The target is a YbaB/EbfC DNA-binding family protein from Actinomycetes.

Target sequence: MATATSRSGSISVVTTEQGLPISITVEPGELRRDPGALAGEILRLCKQAANRAGMERRAELEAAGLSADVLALTGLPKPEDVAEQELLEEQEYEQEPQSWLRPV

Starting minibinder sequence: SKKLLKEFDKLIKEIEKVIKKGNPTEKEVKKLEKKLGKLMYKLAKLAEGKKFGPIVVEIEMNEFSENEQMVKMYLEIAKLLKKYLEKLENQ

Co-folded model of the target and the binder:
Amino acid sequence: MATATSRSGSISVVTTEQGLPISITVEPGELRRDPGALAGEILRLCKQAANRAGMERRAELEAAGLSADVLALTGLPKPEDVAEQELLEEQEYEQEPQSWLRPV
Amino acid sequence: SKKLLKEFDKLIKEIEKVIKKGNPTEKEVKKLEKKLGKLMYKLAKLAEGKKFGPIVVEIEMNEFSENEQMVKMYLEIAKLLKKYLEKLENQ
């Protein structure tokens, strides 16, 4: 199982290692948010949990002796890729209010 | 109140119909978003000044389109809000 929590701690998810949601925990203060923004944040957290689980799986395979060429074939994310994706998501959240409305 | 509970039940059934039909359009997603937002606002007014712990909803989802993911998430949010409202009415 994989987990992720929002920056404020007001939303957390438990997922499969592929990011499929198993449970969602929401603090009541989130009731004041736009529902599209709330749904989008939950889905973003599910993806974050999957990326972090995949990164951990990659590290396990690397420690088991798999070469970089073989690891590339797995498609598992590298730590720097996960960190970059999370940074981009934080920038979009802070600088694109339209993301609360879930544009097409 | 009992009226708001009925409104949540009605919205949940509407969302379930959209999910069963499949391939929700952007217009359908935005319509459900508006309806959910209206009920969230009513619930937030009833909950003013009250404190509750988090509410946990167990779900299983496997989606391949953003619109399907949004509609299914709206269903889970509606169910979570209904549970919260039921807690408020039992106090």

All structures and outcomes described here are computed predictions, and none rests on a measured affinity.

The first variant, M40→F in helix 2 of the binder, is predicted to destabilize the complex relative to the starting design. The methionine lies against target L31 and P35, whereas the phenylalanine variant yields no reliable bound arrangement. A flexible, unbranched chain may follow this nonpolar surface more easily than a rigid ring. The starting design remains the current lead.

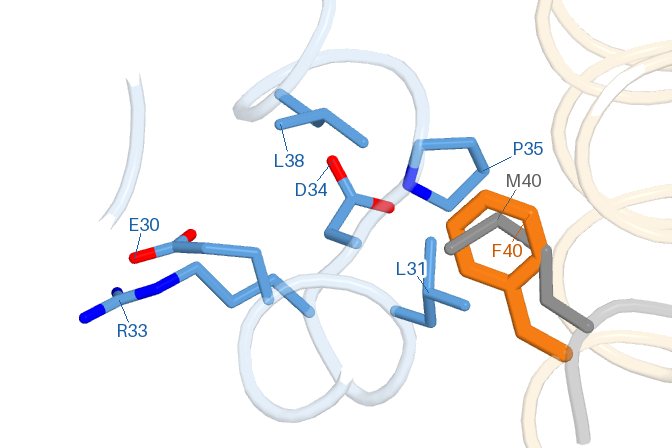
Binder M40→F with target E30, L31, R33, D34, P35 and L38; close-ups show the old side chain in gray, the new one in orange and target residues in blue. Each close-up shows one of several predicted models, with close polar atoms joined by dashes; the discussion ignores those that don't recur across predictions.

With E76→A, in binder helix 3, computed binding goes up. The glutamate has no consistent contact with the target, and the alanine only grazes target I24. So little new contact suggests that the gain comes from removing a charge near a hydrophobic residue, or from alanine's preference for a helix. The variant becomes the current lead.

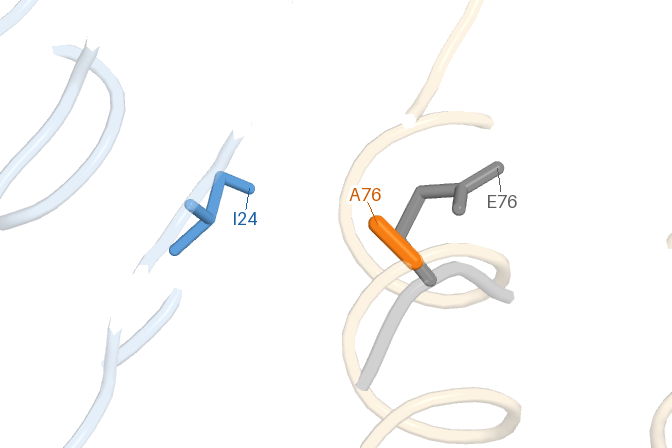
Binder E76→A beside target I24.

L43→R in binder helix 2 is inferior to the current lead by the score. Arginine keeps the leucine's contact with target L31, but elsewhere binder I77 loses its contact with target I42. That loss may contribute, as may the cost of bringing a charged group to a nonpolar patch. Leucine is retained.

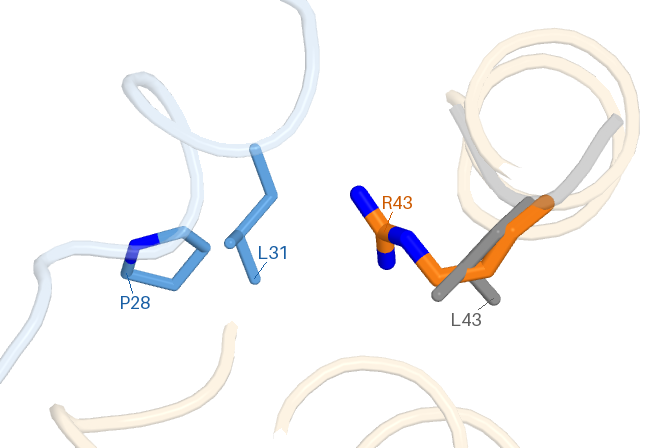
Binder L43→R with target P28 and L31.

M40→F, now made on the lead that carries E76→A, is again predicted to diminish binding. Where methionine rests on target L31 and P35, the phenylalanine variant cannot be placed with any certainty. The same outcome in both backgrounds suggests a local difficulty with the ring, and binder M40 stays.

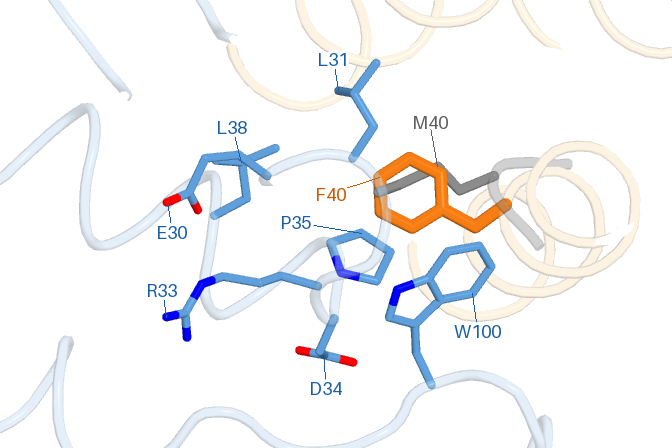
Binder M40→F with target E30, L31, R33, D34, P35, L38 and W100.

A47→I, farther along binder helix 2, leaves computed binding about the same. Alanine makes no persistent target contact, while the larger isoleucine reaches target L31, and binder Y84 gains a hydrogen bond to the backbone of target V26. These additions bring no clear benefit, for reasons the contacts do not reveal. The mutation is not carried forward.

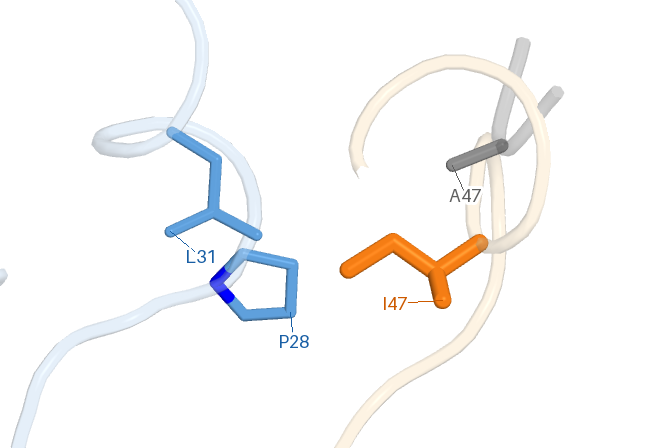
Binder A47→I near target P28 and L31.

Computed binding goes down sharply with L36→K in binder helix 2. The leucine sits against target P35, and with lysine the prediction no longer settles on a dependable binding geometry. A proline ring offers a nonpolar surface and nothing to pair with an ammonium group, so the mutation probably trades a useful hydrophobic contact for a charge that is costly to bury. The current lead keeps L36.

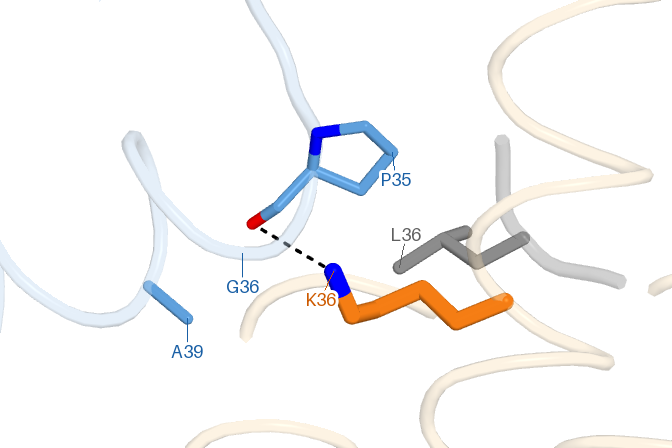
Binder L36→K with target P35, G36 and A39.

Y84→N, in binder helix 3, is predicted to destabilize the complex. Tyrosine spans target P28 and L31, but the modelled arrangement with asparagine is too uncertain to assign contacts. The short, polar side chain plausibly lacks the reach and surface to cover this patch. The variant is set aside.

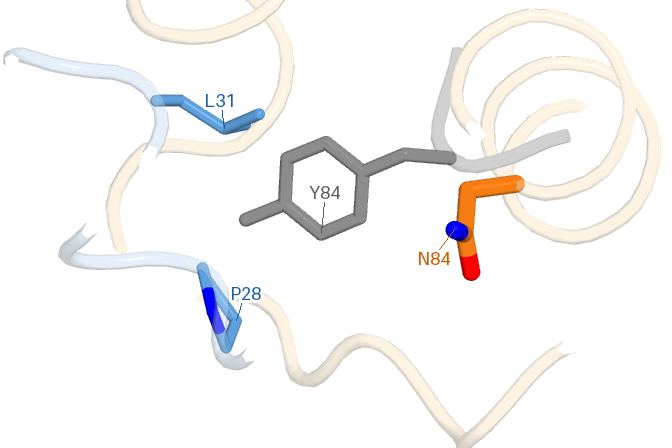
Binder Y84→N with target P28 and L31.

F52→V, in the binder loop leading into strand 1, is superior by the score. Phenylalanine only brushes target P28, whereas valine settles against it. Some contacts disappear at the same time: binder L43 with target L31, binder P54 with target T25, and binder I77 with target I42. A closer fit at the proline may outweigh these losses. The current lead becomes E76→A + F52→V.

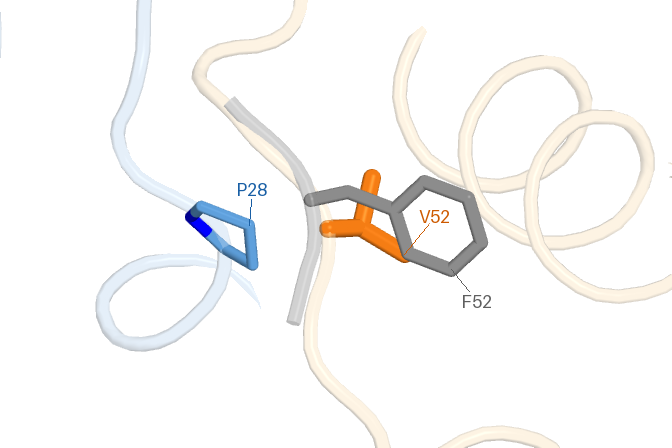
Binder F52→V beside target P28.

L81→S in binder helix 3 is predicted to boost binding by a large margin. The local contact actually shrinks, since leucine presses against target L31 and serine hardly reaches it. The gains lie elsewhere. Binder I59 adds packing against target I22 and I24, and binder Y84 forms a hydrogen bond to target R32, although binder P54 loses contact with target E27. One interpretation is that the bulky leucine holds the partners slightly apart, and that a smaller residue lets the rest of the interface seat more closely. The current lead is now E76→A + F52→V + L81→S.

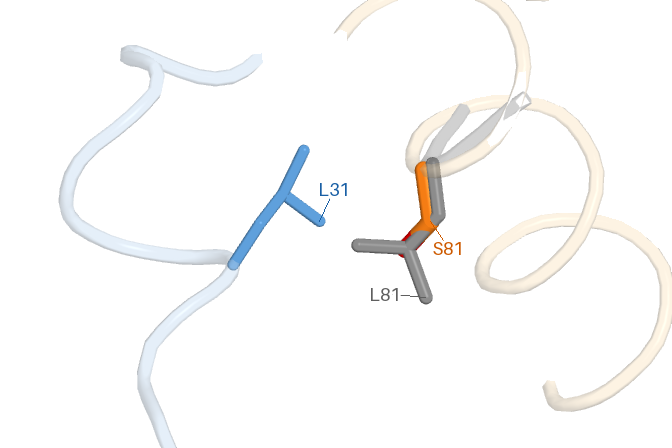
Binder L81→S beside target L31.

Y84→F, which removes the hydroxyl from this helix 3 residue of the binder, is about level with the current lead by the score. The ring still covers target P28 and L31, while the hydrogen bond to target R32 is lost. That bond therefore appears to contribute little, perhaps because water can satisfy both partners about as well. Tyrosine stays in the lead.

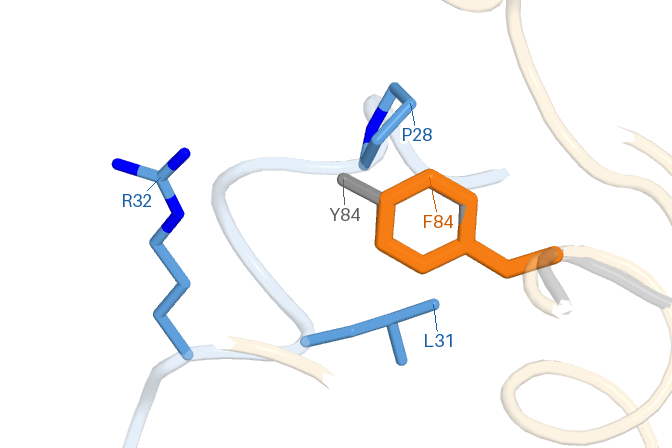
Binder Y84→F with target P28, L31 and R32.

With G37→Y in binder helix 2, computed binding is essentially unchanged. Glycine makes only marginal contact with target P35. Tyrosine lies against target D34, P35, L101 and V104, and forms a hydrogen bond to the backbone of target R102. In addition, binder Y41 meets target R102 and P103, and binder I77 meets target P35. Against this, the hydrogen bonds from binder E33 to the target G36 backbone and from binder Y84 to target R32 disappear, as does the packing of binder I59 against target I22. The gains and losses may cancel, or contacts with the target's possibly mobile C-terminal tail may be worth little. Glycine is retained.

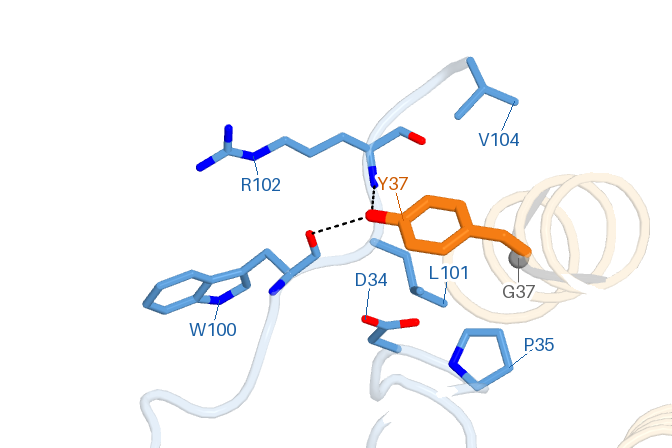
Binder G37→Y with target D34, P35, W100, L101, R102 and V104.

V56→H, on binder strand 1, is predicted neither to stabilize nor to destabilize the complex appreciably. Valine's packing against target T25 gives way to a hydrogen bond with the same residue. Threonine carries both a methyl and a hydroxyl group, which may explain why nonpolar and polar partners serve similarly. The current lead is unchanged.

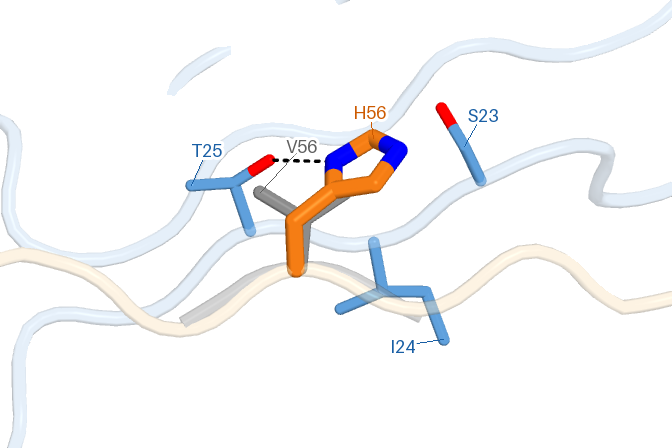
Binder V56→H with target S23, I24 and T25.

Y84→I in binder helix 3 is predicted to diminish binding. Isoleucine still contacts target P28 and L31 but cannot hydrogen-bond to target R32. Contacts are also lost between binder A44 and target R32, binder Q69 and target L43, and binder L80 and target L31, while binder P54 regains target E27. Because phenylalanine gives up the same hydrogen bond without penalty, the likelier cause is the shorter, β-branched shape, which may shift how the helices meet the target. The mutation is dropped.

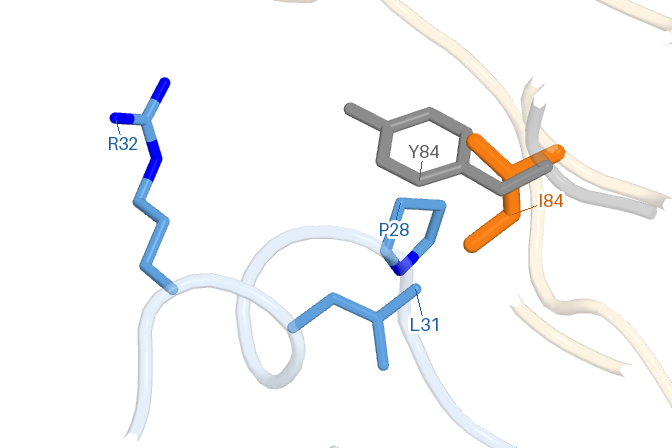
Binder Y84→I with target P28, L31 and R32.

The charge reversal E58→R, on binder strand 1, has little effect on computed binding. Glutamate and arginine alike only skim target I22 and S23. This side chain seems too peripheral for the sign of its charge to matter, and the lead keeps glutamate.

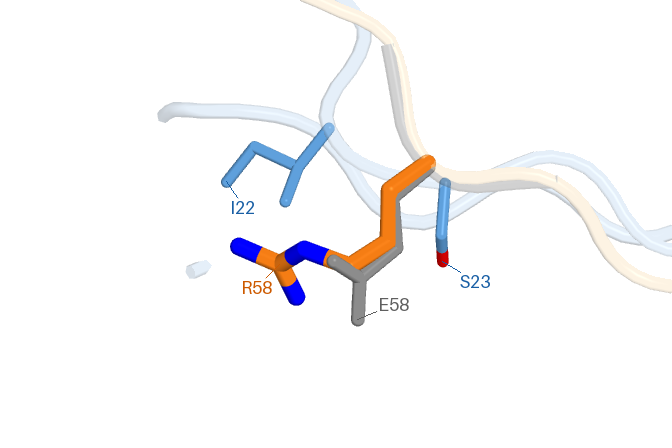
Binder E58→R near target I22 and S23.

By the score, S81→D in binder helix 3 is comparable to the current lead. Aspartate, like serine, makes only glancing contact with target L31, and the hydrogen bond between binder Y84 and target R32 is lost. The result fits the idea that the benefit at position 81 comes from replacing leucine with something smaller and more polar, with no special need for a hydroxyl. Serine is kept.

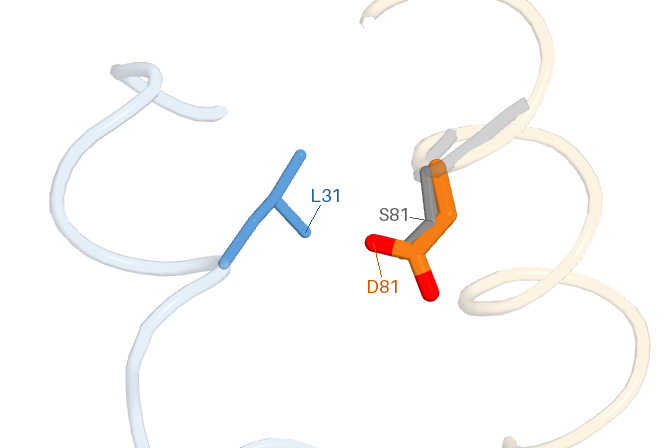
Binder S81→D beside target L31.

Computed binding holds roughly steady with Y84→Q in binder helix 3. Glutamine maintains contact with target L31 but gives up target P28 and the hydrogen bond to target R32, and binder I59 loses its packing against target I24. An aromatic ring is thus apparently dispensable here. Glutamine is longer than asparagine and lacks isoleucine's β-branch, so reach and shape may be what count, although the asparagine result comes from an earlier lead. The current lead retains tyrosine.

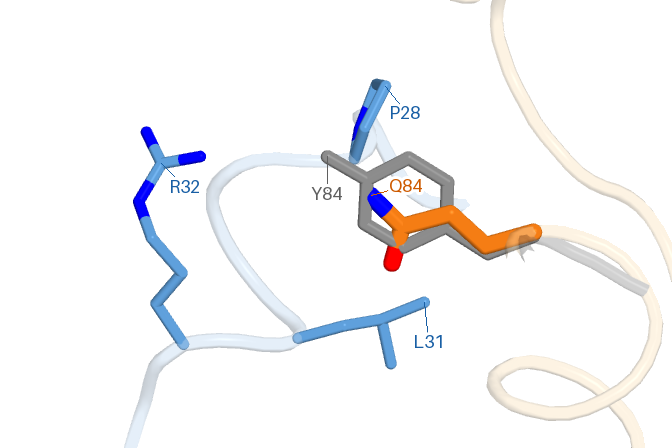
Binder Y84→Q with target P28, L31 and R32.

M70→A, in binder helix 3, leaves the predicted stability of the complex much as it is. Methionine touches target A39, and alanine has no lasting contact with the target. The packing of binder I59 against target I22 and the hydrogen bond from binder Y84 to target R32 also go. The tolerance of this truncation suggests that M70 carries little of the interface. The mutation is not adopted.

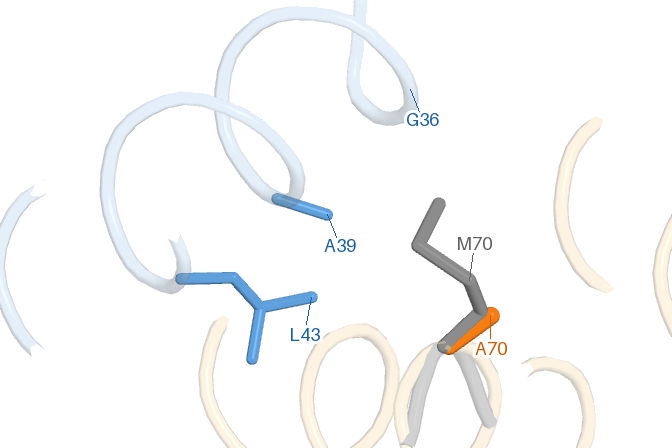
Binder M70→A with target G36, A39 and L43.

V52→Y, in the binder loop before strand 1, is neither clearly superior nor inferior by the score. Valine's firm contact with target P28 is replaced by light contact with target E27 and P28. Binder Y41 picks up target L101, and binder Y84 loses its hydrogen bond to target R32. Since tyrosine is tolerated in this background, size alone cannot account for valine's earlier advantage over phenylalanine, and the contacts leave the difference unresolved. Valine remains.

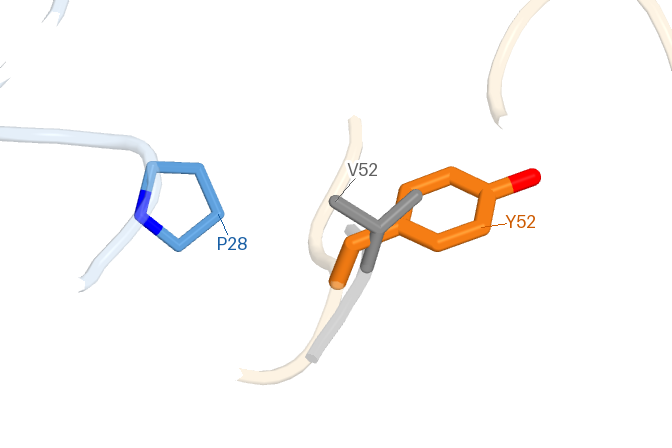
Binder V52→Y beside target P28.

The best design overall is E76→A + F52→V + L81→S. It is far superior to the starting design by the score, and its interface is predicted with confidence.

Final minibinder sequence: SKKLLKEFDKLIKEIEKVIKKGNPTEKEVKKLEKKLGKLMYKLAKLAEGKKVGPIVVEIEMNEFSENEQMVKMYLAIAKLSKKYLEKLENQ

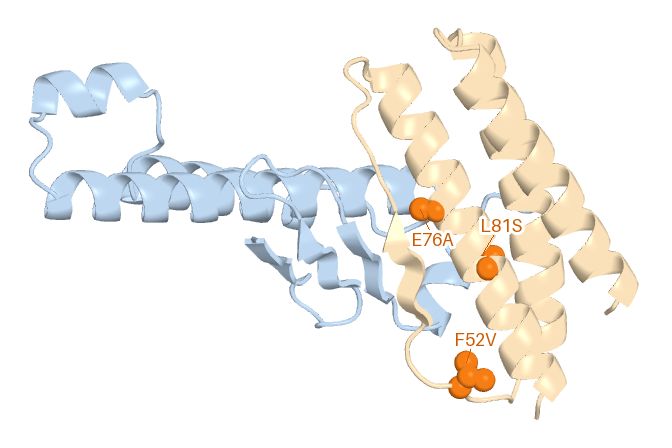
The whole final complex, with the target in pale blue, the binder in pale orange and the side chains changed by E76→A + F52→V + L81→S as orange spheres.

The predictions favor a binder that pairs with the target's strand and covers the neighboring helical surface with mostly nonpolar side chains. Binder I55, V57 and I59 form backbone hydrogen bonds with target V26, I24 and I22, respectively. From binder helix 3, M73, Y74, I77 and L80 cover a surface that includes target I24, V26, L31, P35, L38, A39, I42 and L43. None of these binder positions is mutated here, so their importance is inferred from the modelled structure alone.

Around target P28, L31 and P35, the predictions favor aliphatic or flexible hydrophobic residues at binder L36, M40 and L43, and a side chain with enough reach at binder position 84, where tyrosine, phenylalanine and glutamine perform alike. They also favor alanine over glutamate at binder position 76, and valine over phenylalanine at 52, with tyrosine tolerated. The largest predicted gain comes from a small polar residue at binder position 81, where aspartate does about as well as serine. The mutations tried at binder positions 37, 47, 56, 58 and 70 make little difference, even when they add contacts. The binder residues that the predictions disfavor most are lysine at 36 and leucine at 81, followed by phenylalanine at 40, arginine at 43, and asparagine or isoleucine at 84.